Biochemist: The target is a bacterial DM2 domain-containing protein: MAKKSTTSTTRKPNAALMKPVQPDEALAKIVGSTPLPRGELTKKLWDYIKKHKLQDETKKTNINADENLKVVFGGKKQVTMFEMTKLVSGHVK

The starting binder is a nanobody: QLQLVESGGGLVQPGGSLRLSCEASGFTVDDYPMAWYRQAPGKQRELVAFIFIGDHTIYADSVKGRFTISRDNAKNTVYLQMNSLRPEDTAIYYCAKGSSLDEDPDGIYWGKGTPVTVSS

Predicted structure:
Amino acid sequence: MAKKSTTSTTRKPNAALMKPVQPDEALAKIVGSTPLPRGELTKKLWDYIKKHKLQDETKKTNINADENLKVVFGGKKQVTMFEMTKLVSGHVK
Amino acid sequence: QLQLVESGGGLVQPGGSLRLSCEASGFTVDDYPMAWYRQAPGKQRELVAFIFIGDHTIYADSVKGRFTISRDNAKNTVYLQMNSLRPEDTAIYYCAKGSSLDEDPDGIYWGKGTPVTVSS
């Protein structure tokens, strides 16, 4: 790609990140079934994790799965932050 | 070709500040989860700060309130502002890129690291 204007012009955020995504049935149990932007999805996911105390007590950057998140995590009982973001992304349209 | 180039590390006295930069090539930082990790001698690499797609941030308890992760999409750069530095913050700091929806690897891409030494 040709160089974008970067000297005196601020580049706008990628508009695709503002586009609502559709949670599938499994993810909807955590974030609801209404289409929502990825930032909103991430916020709702974290609200759920905090509410259900799913951060690991020893390694607080790891997330433990409850019954609902276990489906989203593909059966895994514990995932890292990067792992969680990848697994959740597989449950939106 | 993907690249992450960290800079801004160095020697600083306790209580001082540093700002680390991670300039990305080959992808747009706004489209991916990004993080800073650190590794002190003889210890495992540990998460310091994480920024999700959509800009929600998470910090290790040991740095919360002192460090701030951010990104500047116009410069395609992720920052770590480190304030009130302590000797325990001494480590090599690594920028890391996670996967997006369209990518399959197991797949954290690591920068080369920038050393930070906090010493009297």

How does it sit?

Structural biologist: The structures and binding effects here are all computed predictions, not measurements. Numbering is sequential along each chain, without an antibody scheme.

Binder P33, A35, Y37, F50, A96 and I108 surround target F82. In CDR2, F52 lies against target T42, W46, M81, M84 and T85, while binder H56 and I58 also meet W46. Binder I53 makes a backbone hydrogen bond to target T42. Each candidate adds substitutions to the template, our best design so far.

Biochemist: Binder H56 in CDR2 rests against target W46. Does H56F impair binding?

Structural biologist: No, predicted binding is left intact, and the template stays. F56 reaches target T42, K43 and W46, but the pose shifts and binder F52 loses target W46 and M81, perhaps cancelling the gain.

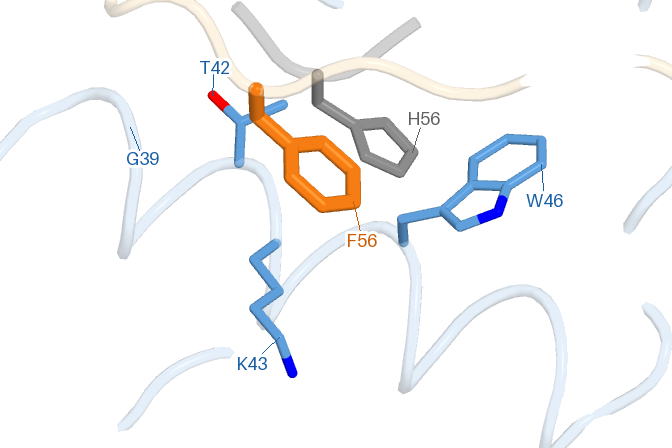
H56F near target T42, K43 and W46, with the old side chain gray, the new one orange and target residues blue. Here and below, any dashes link polar atoms that lie close in one sampled model; the discussion ignores those that don't recur across predictions.

Biochemist: Binder S100 in CDR3 grazes target S89. With S100D, does the binder hold on any differently?

Structural biologist: Yes, it is predicted to hold on better, and this becomes the template. D100 has no steady partner, and binder L101 loses target R38, so the contacts don't explain the gain.

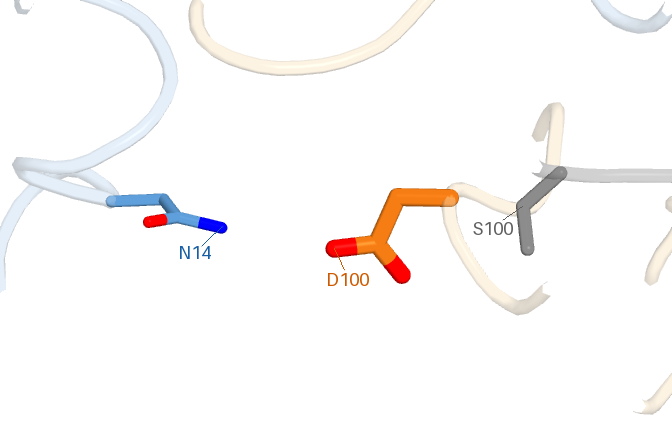
S100D shown with target N14.

Biochemist: Binder D31 in CDR1 skims target N14 and L17, F52 spans the patch around target W46, and H56 meets that tryptophan too. What does D31Y/F52H/H56W do to affinity?

Structural biologist: It lowers predicted affinity sharply, leaving no reliable pose. Histidine may be too polar for that patch, though either enlarged side chain could also interfere.

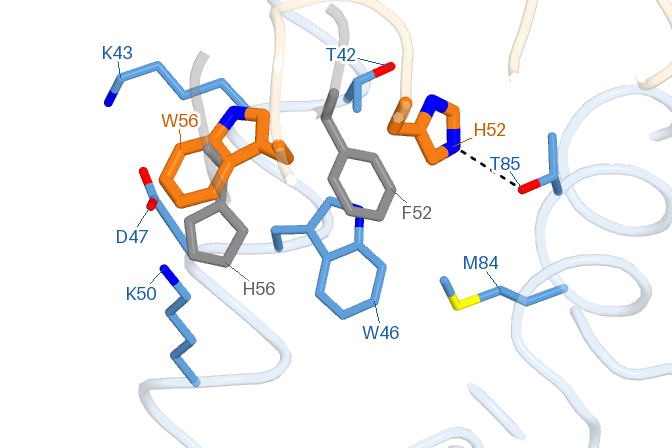
F52H and H56W near target T42, W46, M84 and T85.

Biochemist: G26T/D31V/F52Q changes two of those binder residues, plus CDR1's G26, which has no steady contact. Keep, cut, or indifferent?

Structural biologist: Cut; modelled binding worsens. Q52 touches target T42 and hydrogen-bonds to T85, but gives up W46 and both methionines. The pose shifts, and binder I53 loses its backbone hydrogen bond. Binder T26 and V31 add no contacts, so lost hydrophobic burial is my unproven guess.

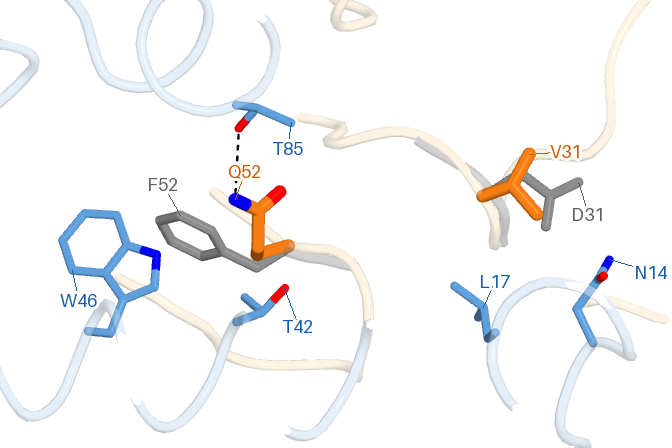
F52Q and D31V near target N14, L17, T42 and T85, with the old binder laid onto the new pose.

Biochemist: Binder P33 in CDR1 meets target F82 and T85, and G54 in CDR2 brushes target G39. Is P33L/G54P worth it?

Structural biologist: Probably not; binding is predicted to fall steeply, with no dependable placement. Leucine may crowd target F82, or proline may distort the CDR2 turn.

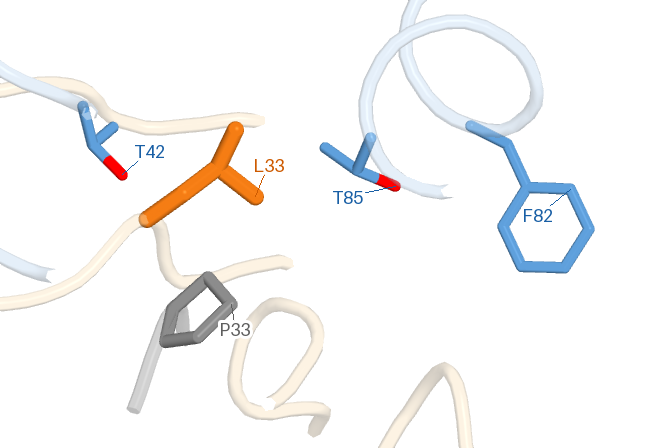
P33L near target T42, F82 and T85.

Biochemist: In CDR3, D106 lightly touches target K86, and binder G107 has no steady partner. True or false: changing them along with that proline, as P33A/D106S/G107K, weakens binding.

Structural biologist: True, it is predicted to weaken. A33 keeps the proline's contacts, S106 meets target E83, and the shifted pose adds backbone hydrogen bonds to target K86. Binder F50 loses target T85, however, and binder K107 finds no partner. Added positive charge might be unwelcome near K86.

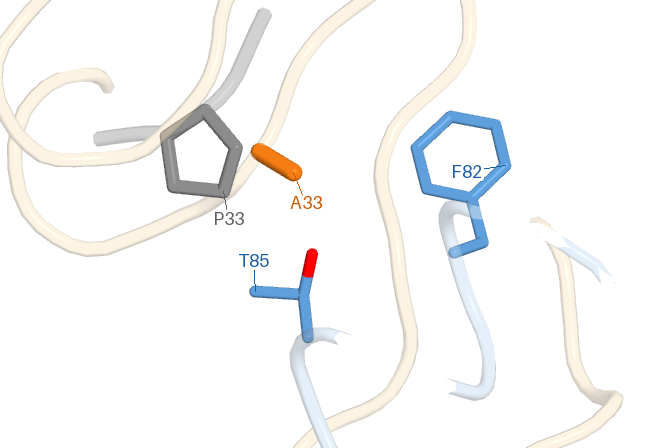
P33A beside target F82 and T85.

Biochemist: Binder I53 leans on target R38 and hydrogen-bonds to T42. Binder D31 skims target N14 and L17, and CDR2's Y59 grazes target T61. Does D31S/I53P/Y59E impair binding?

Structural biologist: Yes, predicted binding is severely impaired, and no clear pose emerges. Proline restricts the backbone and lacks an amide hydrogen, so it could disrupt the bond to T42, but its effect isn't isolated.

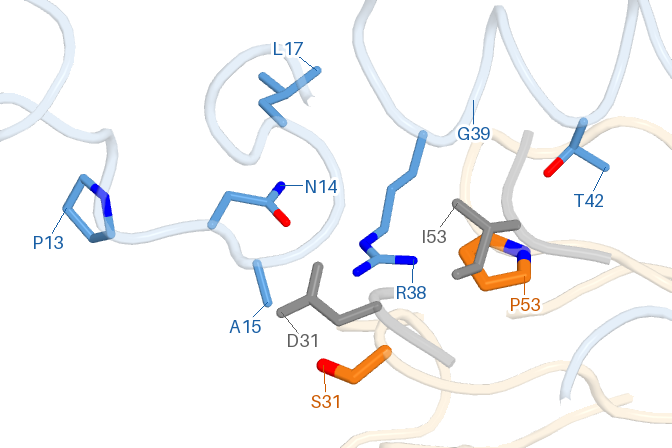
I53P and D31S near target N14, L17, R38 and T42.

Biochemist: Binder I58 in CDR2 sits against target W46 and M81. Does I58N change the binder's hold?

Structural biologist: Yes, it is predicted to lose hold badly, with no trustworthy pose. A polar amide probably cannot replace isoleucine against those two greasy side chains.

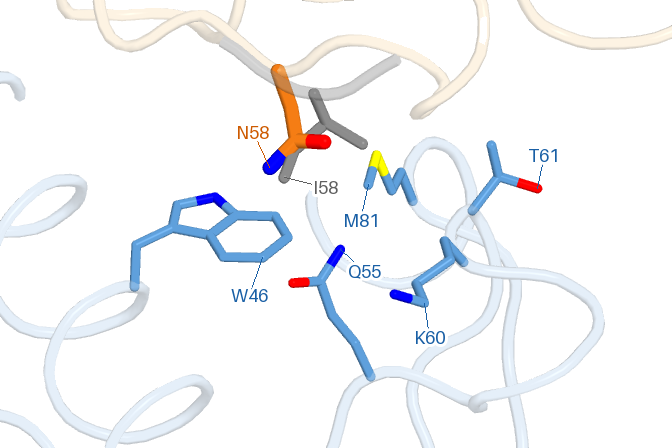
I58N near target W46, T61 and M81.

Biochemist: Binder I108 in CDR3 contacts target F82, while binder G26 has no steady partner. What does G26A/I108R do to affinity?

Structural biologist: Computed affinity drops greatly, and the placement becomes uncertain. A long, charged arginine in the pocket around F82 is the likelier culprit.

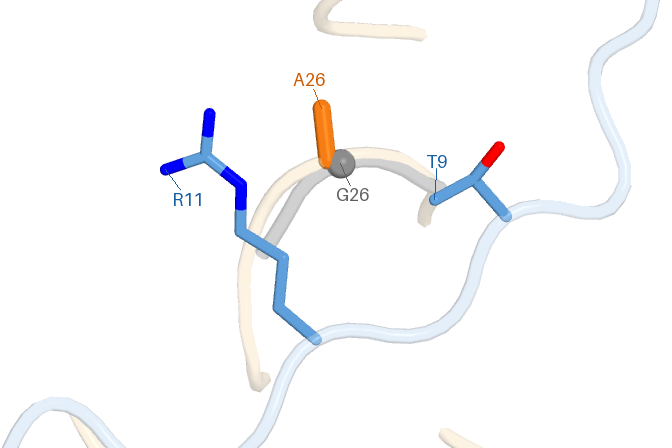
G26A with target T9 and R11, the variant laid onto the earlier design's pose.

Biochemist: Give me a call on D106A, removing the binder carboxylate that brushes target K86.

Structural biologist: Indifferent; predicted binding is flat, so the template still carries only S100D. A106 has no steady contact, and binder L101 picks up target S89. The aspartate seems dispensable.

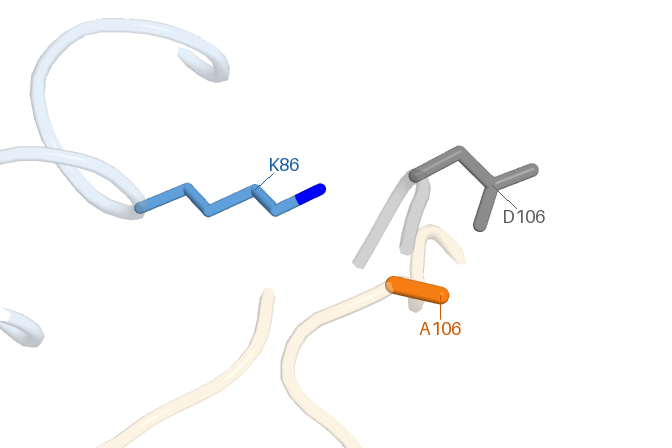
D106A near target K86, with the old binder laid onto the new pose.

Biochemist: Binder F27 in CDR1 has no lasting contact, whereas F52 bridges target T42 and W46 to M81, M84 and T85. Is F27T/F52M worthwhile?

Structural biologist: Probably not; binding is expected to fall. M52 keeps only target T42 and W46, and binder F50 and A96 lose target T85 and F82, respectively. Methionine may fill the site less well than a ring, though F27T could also unsettle CDR1.

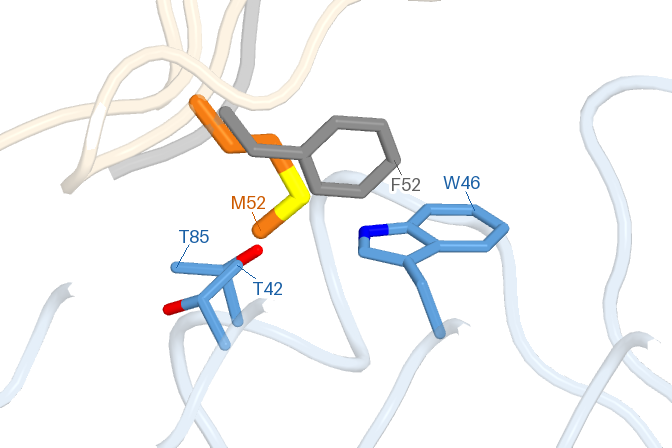
F52M near target T42, W46 and T85, with the old binder laid onto the new pose.

Biochemist: Binder D31 only skims target N14 and L17. True or false: D31W makes a weaker binder.

Structural biologist: True, much weaker in the prediction, with no settled pose. Tryptophan may be too bulky there, or the aspartate may matter more than its light contacts suggest.

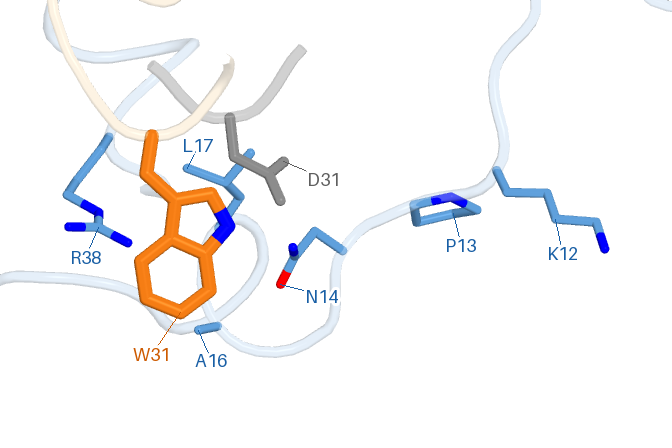
D31W near target N14, L17 and R38.

Biochemist: F52L keeps a hydrophobic binder residue facing target W46 and the methionines. Does it impair binding?

Structural biologist: Yes, modelled binding suffers greatly, and no convincing pose remains. Hydrophobicity alone seems insufficient; the site probably needs phenylalanine's flat shape and reach.

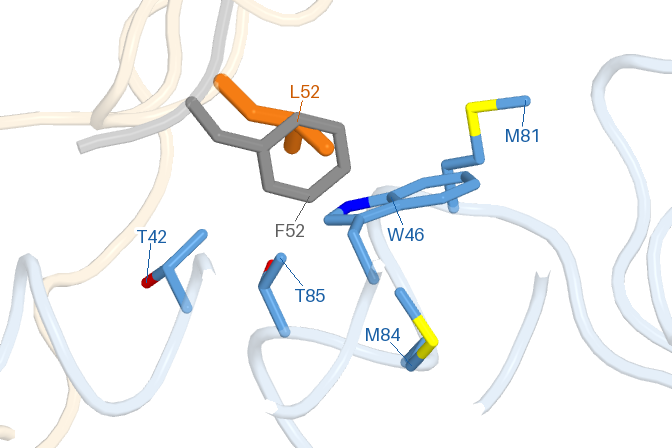
F52L among target T42, W46, M81, M84 and T85.

Biochemist: Binder G98 in CDR3 just reaches target F82. Does the binder hold on differently with G98S?

Structural biologist: Yes, its predicted hold is far weaker, without a reliable placement. Even a small side chain might crowd the pocket, or the loop may need a backbone shape that favors glycine.

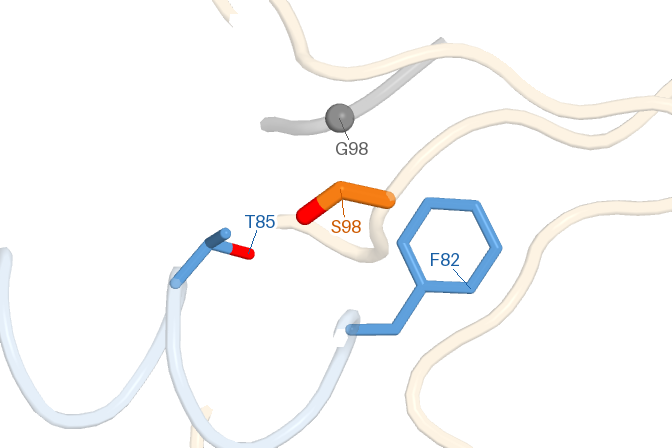
G98S near target F82 and T85.

Biochemist: Binder T28 in CDR1 has no steady contact, H56 meets target W46, and I108 meets target F82. What does T28M/H56M/I108L do to affinity?

Structural biologist: It lowers expected affinity drastically, and the pose is unresolved. Losing the ring beside W46 or changing the branching beside F82 could spoil the fit, but I can't separate the substitutions.

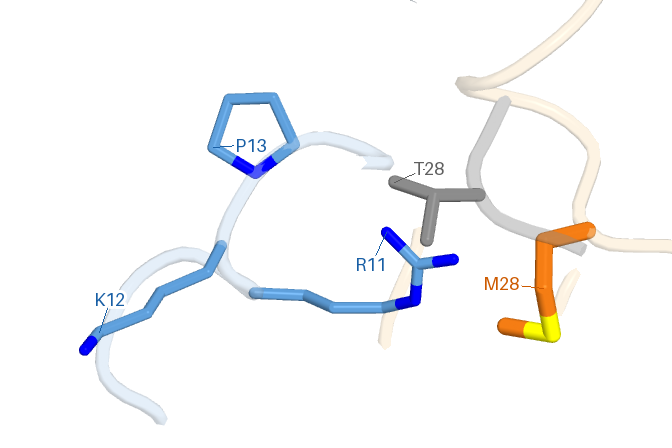
T28M with target R11, K12 and P13.

Biochemist: Binder P33 contacts target F82 and T85, CDR3's L101 now has no steady partner, and D106 grazes target K86. Keep or cut P33A/L101D/D106A?

Structural biologist: Keep; predicted binding improves, making this the template. The pose shifts: A33 retains both contacts, D101 brushes target K86, A106 meets target E83, and binder P105 gains target K86 and L87. Binder F50 and F52 lose target T85. Aspartate near the lysine may help, especially as D106A alone is neutral, but the gain belongs to the combination.

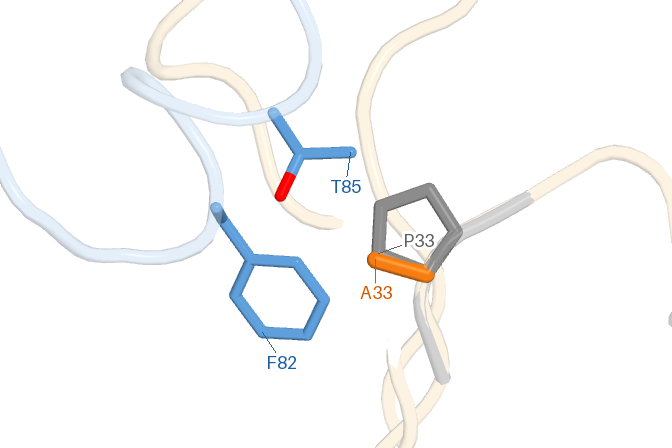
P33A near target F82 and T85, with the old binder laid onto the new pose.

Biochemist: Now binder D30 in CDR1 lies against target L17, and binder H56 against target T42 and W46. Is D30M/H56F worth it?

Structural biologist: Probably, yes. A gain is predicted, and this becomes the template. M30 keeps target L17 and F56 adds target K43, although binder F52 loses target W46, binder A96 loses target F82, and binder I53 loses its backbone hydrogen bond. Methionine plausibly suits leucine better than aspartate does. H56F is neutral alone in the starting design, but may contribute here.

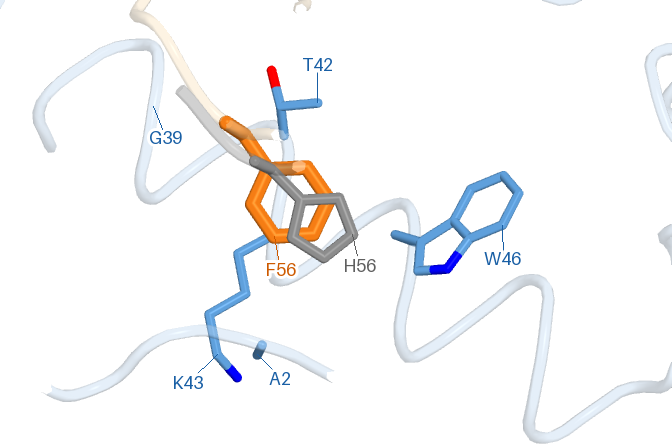
H56F beside target G39, T42, K43 and W46.

Biochemist: In CDR1, A33 touches target F82 and T85, and binder M34 grazes F82. Binder F56 covers target T42, K43 and W46. True or false: A33F/M34W/F56Q weakens binding.

Structural biologist: True, the predicted loss is large, with no credible pose. The bulky rings may overfill the pocket or disturb the fold, while glutamine removes an aromatic partner for W46.

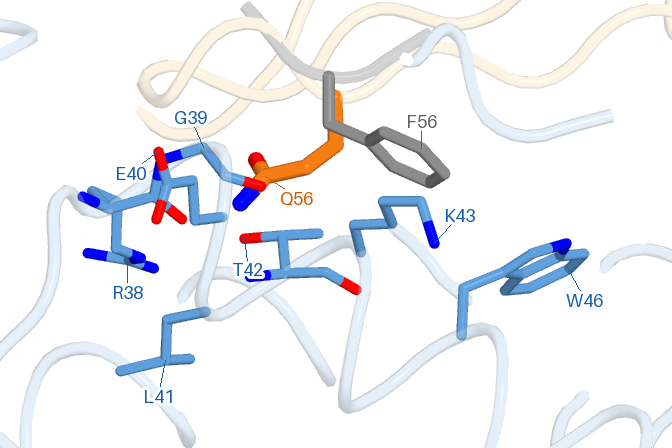
F56Q near target T42, K43 and W46, with the variant laid onto the earlier design's pose.

Biochemist: Which design comes out best?

Structural biologist: The one carrying D30M/P33A/H56F/S100D/L101D/D106A: QLQLVESGGGLVQPGGSLRLSCEASGFTVMDYAMAWYRQAPGKQRELVAFIFIGDFTIYADSVKGRFTISRDNAKNTVYLQMNSLRPEDTAIYYCAKGSDDDEDPAGIYWGKGTPVTVSS

It is predicted to bind far better than the start, with a confidently modelled interface that includes salt bridges from binder D72 to target R11 and binder D102 to target K86.

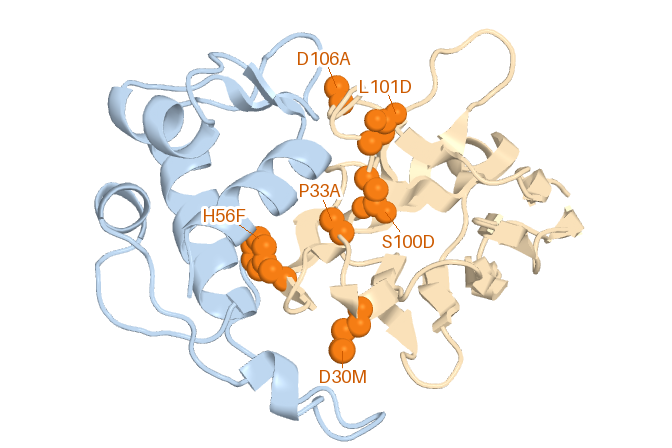
The final complex, target pale blue and binder pale orange, with side chains that differ from the start as orange spheres.

Biochemist: So what does this target want from a binder?

Structural biologist: The predictions favor a snug hydrophobic pocket for target F82, built from binder A33, A35, Y37, F50 and I108, with binder G98 kept as glycine. The target surface around T42, W46, M81 and M84 favors phenylalanine at binder position 52, isoleucine at 58, and histidine or phenylalanine at 56. At the edges, they favor an acidic CDR3 near target K86 and possibly methionine against target L17.

They argue against replacing the ring of binder F52, making position 58 polar, or putting tryptophan at 31. Bulk at binder position 33, proline at 53 or 54, and replacing I108 also look risky, though that evidence comes only from combined substitutions.